The target was a protein annotated as polyketide cyclase / dehydrase and lipid transport, from Pseudomonadota.

Target sequence: MSSQFPFHREATVRVAAKPEAVFALLDDPQRLGAHMEKPSLMMAGATMKIETDSNKGKALGSVITLKGRVLGMALSVSEKVTDYAPPLRKSWETFGETHLLVVGAYRMGFVLTPDAGSSTLRVWIDYDWPAGRWARLLGKLLGRLYADWCVQRMAIDAVRAF

Starting nanobody, numbered sequentially along the chain: QVQLVESGGGVVQTGDSLMLSCTVSGHTFSTTNVGWFRQTPRKQREFVAAILWLGGDTIYGNSVKGRFTVSRDNAKNMVYLRMNSLKPEDTAVYFCAVLEKGYVINLDESDYDYWGQGTQVTVSS

Predicted complex (target, then binder):
Amino acid sequence: MSSQFPFHREATVRVAAKPEAVFALLDDPQRLGAHMEKPSLMMAGATMKIETDSNKGKALGSVITLKGRVLGMALSVSEKVTDYAPPLRKSWETFGETHLLVVGAYRMGFVLTPDAGSSTLRVWIDYDWPAGRWARLLGKLLGRLYADWCVQRMAIDAVRAF
Amino acid sequence: QVQLVESGGGVVQTGDSLMLSCTVSGHTFSTTNVGWFRQTPRKQREFVAAILWLGGDTIYGNSVKGRFTVSRDNAKNMVYLRMNSLKPEDTAVYFCAVLEKGYVINLDESDYDYWGQGTQVTVSS
Repeated sequence: MSSQFPFHREATVRVAAKPEAVFALLDDPQRLGAHMEKPSLMMAGATMKIETDSNKGKALGSVITLKGRVLGMALSVSEKVTDYAPPLRKSWETFGETHLLVVGAYRMGFVLTPDAGSSTLRVWIDYDWPAGRWARLLGKLLGRLYADWCVQRMAIDAVRAF
Repeated sequence: QVQLVESGGGVVQTGDSLMLSCTVSGHTFSTTNVGWFRQTPRKQREFVAAILWLGGDTIYGNSVKGRFTVSRDNAKNMVYLRMNSLKPEDTAVYFCAVLEKGYVINLDESDYDYWGQGTQVTVSS
């Protein structure tokens, strides 16, 4: 299933809300991406702006574009929703050229399982080496940190929202 | 390679507080996620709490939320579980565990790679 991506990270948490509520929180890229629009140590001071198509990232095939800068370098990635089954799961994958510092192409998603009025939330990411020789040298160690941050942020934000 | 040693268990009374310690050695502690689990003879190990190295986030099981606090001391390679307002149903063997493979955090015991030998906590009514 993930044979095209050499790296995988994930987080599993319990959320004190039914899958419908958790899905609604996680389905909003503007709400989830708010942490990425602020400078942080994990992002090396970078910020990312989120742009969506007319479906606002809430349908199969919907496109989400993230753009930003770090240390004067432009960062960009476009993602397409590849699985959309509310209230239980959603995933998305990069397409086209990826201009990121520490990771290349990736796919990411979440799965919700009902648990007696609560939910079990699994957040996952599969990712590749960044393009370019210099970027690949940076990416082995820093790519894991980035991937861990992505899944951890989504999982913990869900836990704390309810 | 990775070794975990729990300590601080004992016999206490309902309403008491107790602090457990977990010493983690043989790996880079400052980038290690540590979880606490507990087990009674008739049940699977139950997730109690976890502390994540990245950002210092903490997660608690529903039965202990508001009563237990997990913290870490990177200089000593130690994780602590402070248990307040103890109840007889908190009686269990408490384990610390490290999650290494493919997972940032997991509530299922089957996904943790390294375990301590456990420390007994007994809460008298």

Nothing here was measured: the structures were computed, and the effect of each swap was inferred from the predicted interface.

The first step was Y103M in the binder's CDR3, where the tyrosine lay against the target's E10. Carrying Y103M, the binder was predicted to bind about as well as the starting design, which remained the current lead. Methionine also rested on E10, so that contact apparently did not need an aromatic ring.

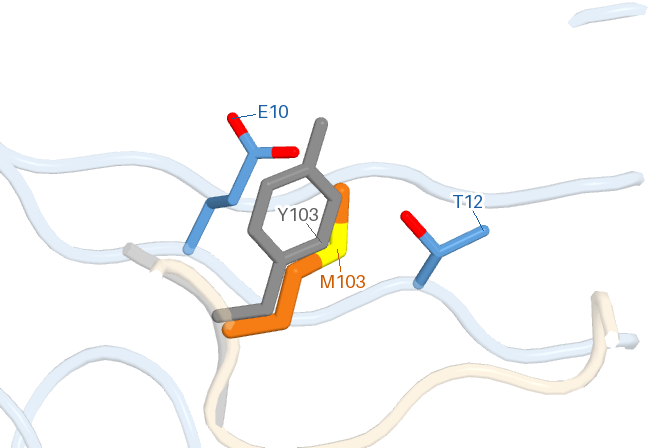
Y103M beside target E10 and T12, with the old side chain gray, the new one orange and target residues blue. These views use one predicted model apiece and draw its polar contacts as dashes; only those that persist from model to model count as bonds in the text.

Next came D57V in CDR2. The aspartate formed salt bridges with R153 and R160 on a target helix, hydrogen-bonded to Q152 and touched I156. For D57V, predicted binding was far lower, and the model could not place the binder reliably. Valine offers neither charge nor side-chain hydrogen bonding, which probably left the arginines without a partner.

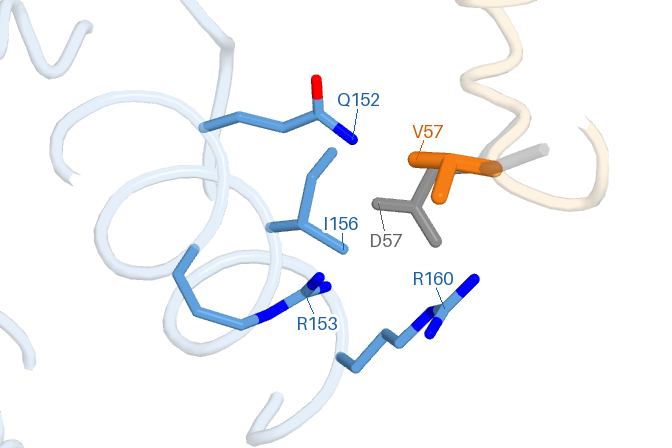
D57V laid onto the earlier pose, with target Q152, R153, I156 and R160.

L52F and L54E were tried together in CDR2. L52 touched the target's Q152, while L54 nestled against M42, D148 and W149 and hydrogen-bonded to Q152 through its backbone. The pair greatly weakened predicted binding and left the docking uncertain. Glutamate may have been unwelcome in a greasy site beside the acidic D148, or phenylalanine may have been too bulky.

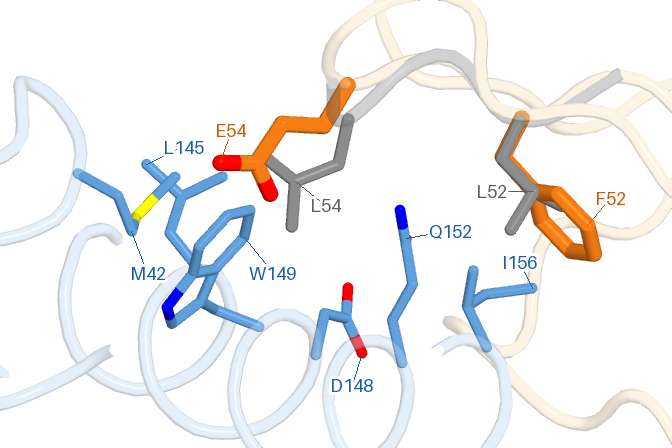
L52F and L54E laid onto the earlier pose, near target M42, D148, W149 and Q152.

N106V replaced a CDR3 asparagine that only grazed the target's T12. Modeling suggested that the binder retained its affinity, and the current lead stayed. Valine made equally little contact, so this side chain likely contributed little directly.

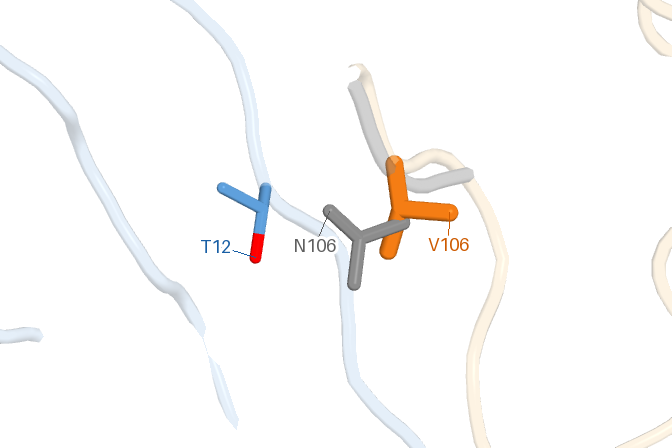
N106V beside target T12.

N33Q lengthened a CDR1 residue that had no consistent contact with the target. In the prediction, the swap seemed to hurt badly, and no trustworthy binding arrangement emerged. The contacts did not explain this, though N33 may have supported the binder's own loop structure.

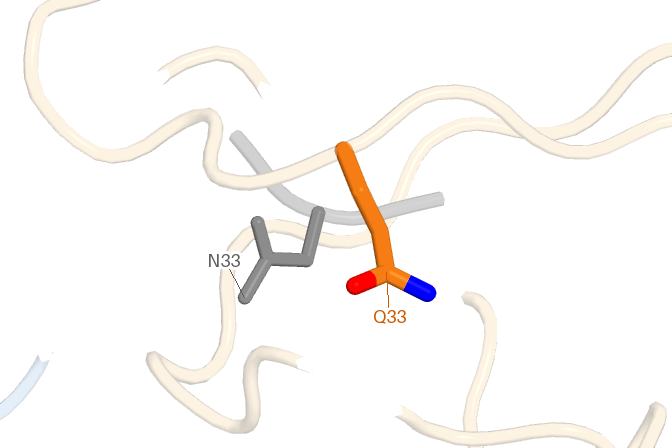
N33Q, with no target residue close enough to be drawn.

The next step paired I59T in CDR2 with I105L in CDR3. I59 leaned on the target's I156, while I105 touched A11 and made a backbone hydrogen bond with T12. Given both swaps, the binder was expected to bind far worse, and its position became uncertain. Threonine offers I156 less hydrophobic surface, and leucine favors an extended backbone less than isoleucine does, so either could have been responsible.

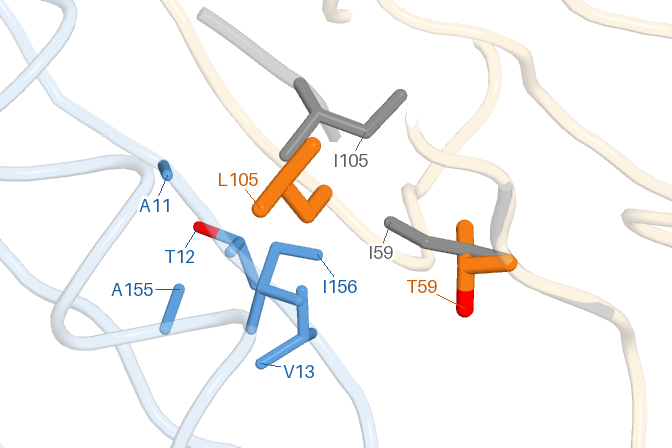
I59T and I105L laid onto the earlier pose, near target A11, T12 and I156.

D57N returned to the aspartate that paired with the target's R153 and R160. Carrying it, the binder was predicted to be much weaker than the current lead and could not be docked convincingly. Asparagine keeps roughly the same shape and can still hydrogen-bond, which pointed to the negative charge as the important feature.

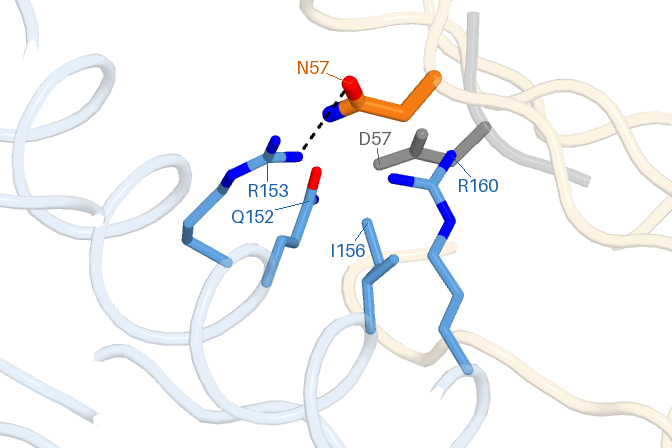
D57N among target Q152, R153, I156 and R160.

D57F was then combined with I105L, changing both the arginines' partner and the residue against the target's A11. For this pair, computed binding was far lower, with no dependable placement. Losing the charge could have been enough, so the step said little about L105.

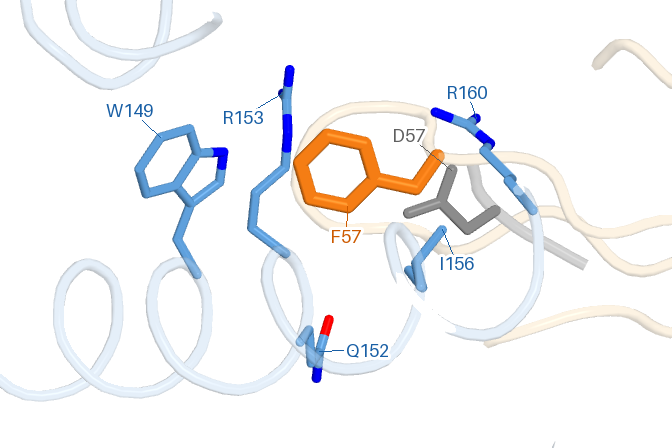
D57F near target W149, Q152, R153, I156 and R160.

D57L put leucine in place of the same salt-bridging aspartate. It sharply weakened predicted binding and left the complex poorly defined. Whatever hydrophobic contact leucine might have offered the target's I156 apparently could not replace the charge pairing.

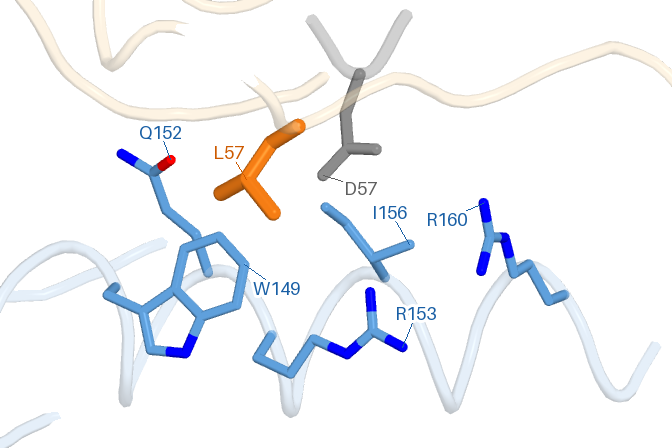
D57L near target W149, Q152, R153, I156 and R160.

L107I changed a CDR3 leucine that rested on V13 and R14 in a target strand. Modeling suggested that the binder gained affinity, and this design became the current lead. I107 kept those contacts and added backbone hydrogen bonding with T12. Elsewhere, the backbone of binder Y103 gained a hydrogen bond to the target's R9, while binder V104 lost touch with V151. Isoleucine branches at its beta carbon and favors extended conformations, which plausibly helped CDR3 pair with the strand.

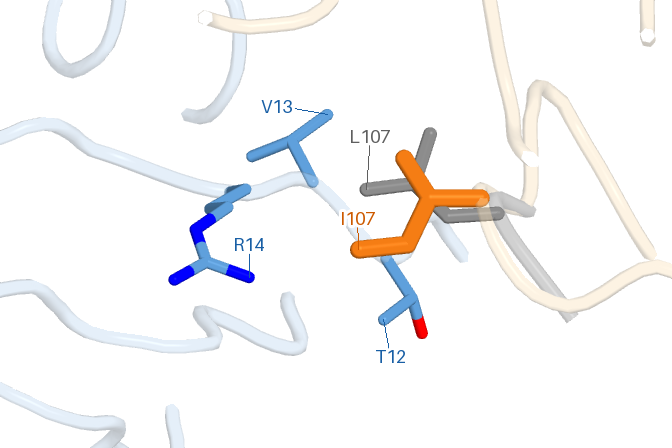
L107I beside target T12, V13 and R14.

L52R and T58N followed, both in CDR2. In the current lead, L52 lay against the target's Q152 and I156, and T58 just brushed R160. Together the swaps seemed to hurt greatly in the model, which found no convincing docking. Arginine would have replaced a hydrophobic contact with a positive charge near the target's R153, although T58N could also have contributed.

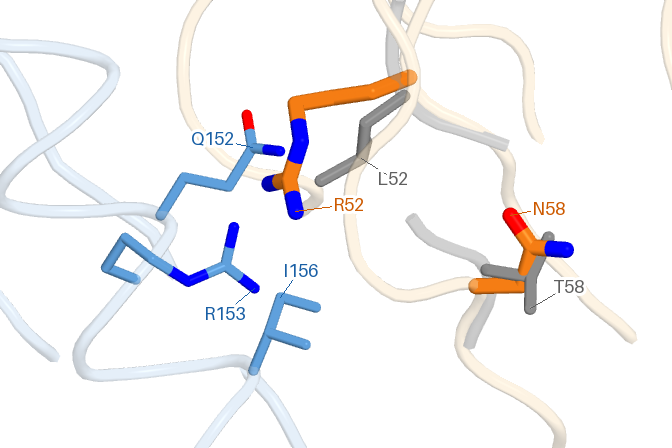
L52R and T58N laid onto the earlier pose, near target Q152, R153 and I156.

W53Y changed the CDR2 tryptophan that sat against the target's L145. Given this swap, the binder was expected to bind better, and Y53 joined I107 in the current lead. Tyrosine still touched L145 but also contacted and hydrogen-bonded to D148, and binder V104 regained its contact with V151. A ring with a hydroxyl probably suited this spot, where a hydrophobic residue neighbors an acidic one.

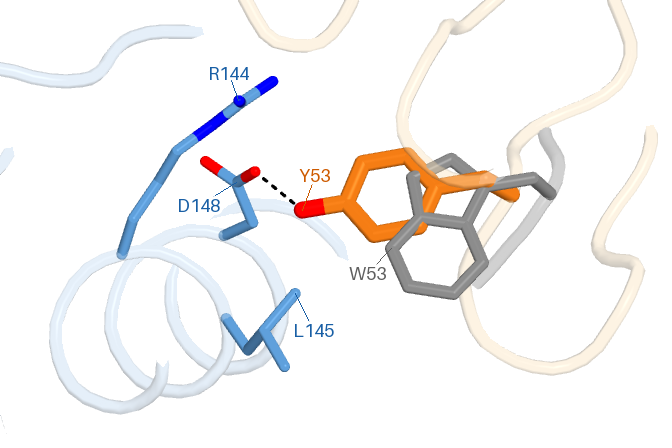
W53Y near target R144, L145 and D148.

Y53F came with G55R. Y53 engaged the target's L145 and D148, whereas G55, also in CDR2, had no lasting contact. Carrying both, the binder was predicted to be far weaker than the current lead. F53 made no consistent contact, R55 sat close to the target's like-charged R153, and binder V104 slipped off V151. The missing hydroxyl and the repulsion were both plausible causes.

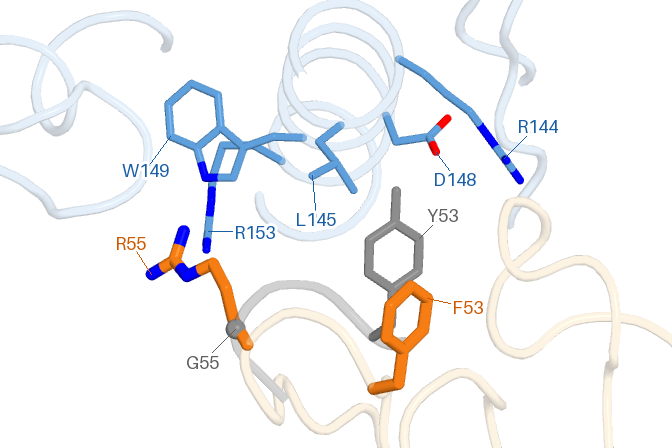
Y53F and G55R near target L145, D148, W149 and R153.

G102N and I107V were tested together in CDR3. G102 paired backbone to backbone with the target's E10, and I107 did so with T12 while touching T12, V13 and R14. For this pair, predicted binding was about steady, so neither swap was kept. N102 added a contact with H8, V107 lost the one with R14, and the backbone bonds survived. The changes may have offset each other, or both may have been minor.

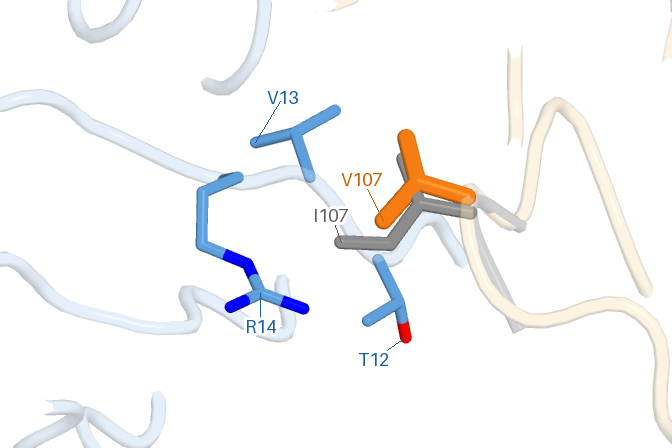
I107V beside target T12, V13 and R14.

I107K put lysine where isoleucine lay along the target's T12, V13 and R14. It greatly weakened modeled binding and left the binder's position in doubt. Lysine lacks beta branching and would have brought a positive charge near R14, and both probably counted against it.

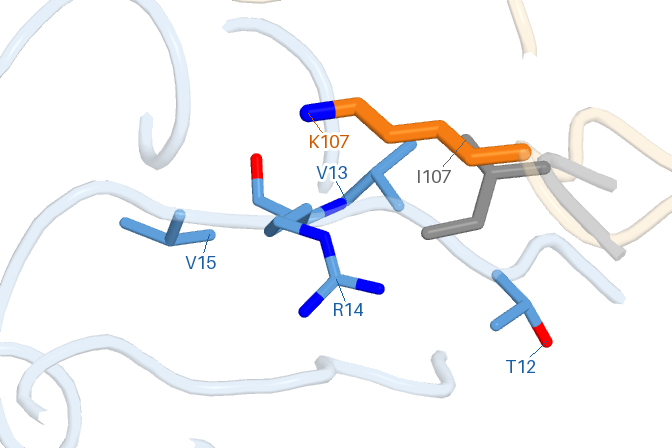
I107K laid onto the earlier pose, beside target T12, V13, R14 and V15.

Y53R and I107Y changed the binder's contact with L145 and D148 on the helix and with T12 to R14 on the strand. Modeling suggested that the binder lost much of its affinity, and it could not be placed reliably. Arginine might have paired with D148, but it removed the ring against L145 and added charge near R144. Tyrosine may also have been too large at 107, and the effects could not be separated.

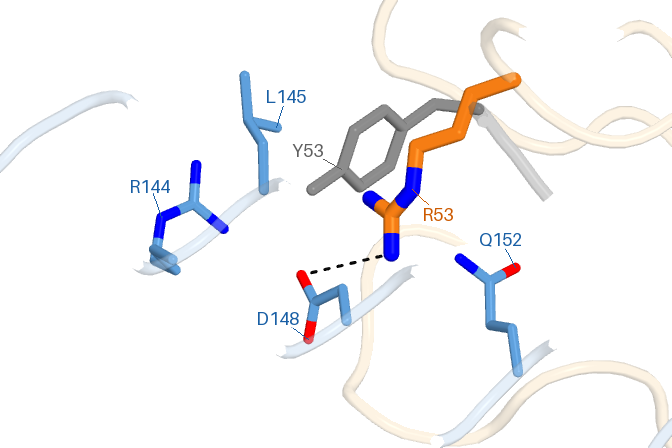
Y53R near target R144, L145, D148 and Q152.

I105V and N106S shortened neighboring CDR3 residues. I105 touched the target's A11 and bonded to the T12 backbone, while N106 only skimmed T12. The combination seemed to help predicted binding, and both swaps entered the current lead. V105 kept the backbone bond but lost the A11 contact, and S106 remained peripheral. No new contact explained the gain, though smaller side chains may have let the loop settle more easily against the strand.

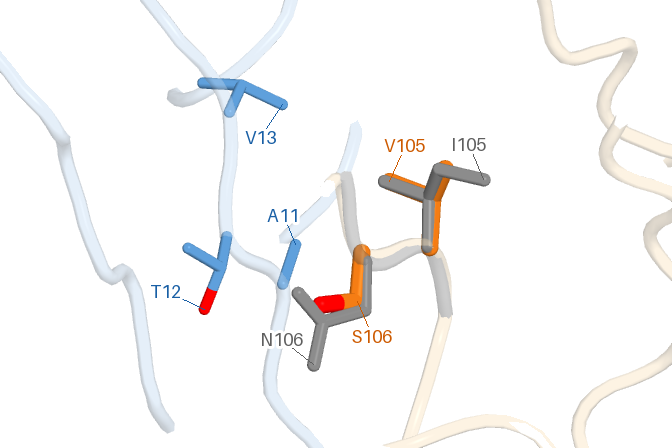
I105V and N106S beside target A11, T12 and V13.

K101E was paired with Y103F, both in CDR3. K101 made marginal contact with the target's R9, and Y103 lay on E10 with a backbone hydrogen bond to R9. Given these swaps, the binder was expected to bind about the same, and neither was kept. E101 formed a salt bridge with R9, while F103 stayed on E10 but lost the backbone bond. The gain and loss may have canceled, or the new bridge may have been worth little.

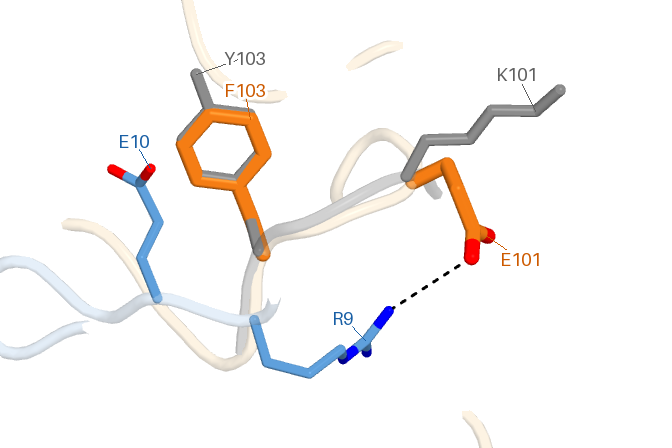
K101E and Y103F beside target R9 and E10.

The best design carried W53Y, I105V, N106S and L107I. It was predicted to bind far better than the starting nanobody, with a confidently modeled interface.

Final sequence: QVQLVESGGGVVQTGDSLMLSCTVSGHTFSTTNVGWFRQTPRKQREFVAAILYLGGDTIYGNSVKGRFTVSRDNAKNMVYLRMNSLKPEDTAVYFCAVLEKGYVVSIDESDYDYWGQGTQVTVSS

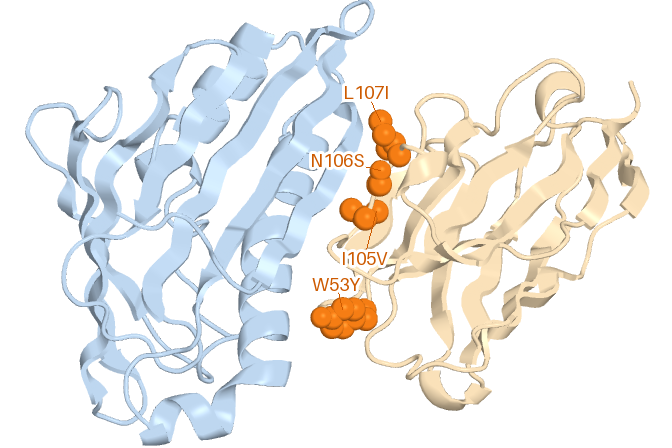
The whole final complex, with the target pale blue, the binder pale orange and the side chains that differ from the start as orange spheres.

Overall, the predictions favored a binder that held the target's helix with CDR2 and its strand with CDR3. On the helix, the clearest requirement was the negative charge of binder D57 facing R153 and R160, since every neutral replacement tried did far worse. Tyrosine was preferred at binder position 53, lying on L145 and hydrogen-bonding to D148. The binder's hydrophobic L52, L54 and I59 covered the stretch from D148 to I156 and looked worth keeping, although they were only changed in paired swaps.

Along the strand, the predictions favored backbone pairing of binder positions 102 to 107 with the target's R9, E10 and T12, supported by compact, beta-branched side chains: V104, V105 (gained together with S106) and especially I107. Binder positions 101, 102, 103 and 106 appeared more tolerant. The things to avoid were losing the charge at 57, lengthening N33 and placing lysine at 107. Less certainly, the predictions also argued against positive charge at 52, 53 or 55 beside the arginine-rich helix, and against an acid at 54.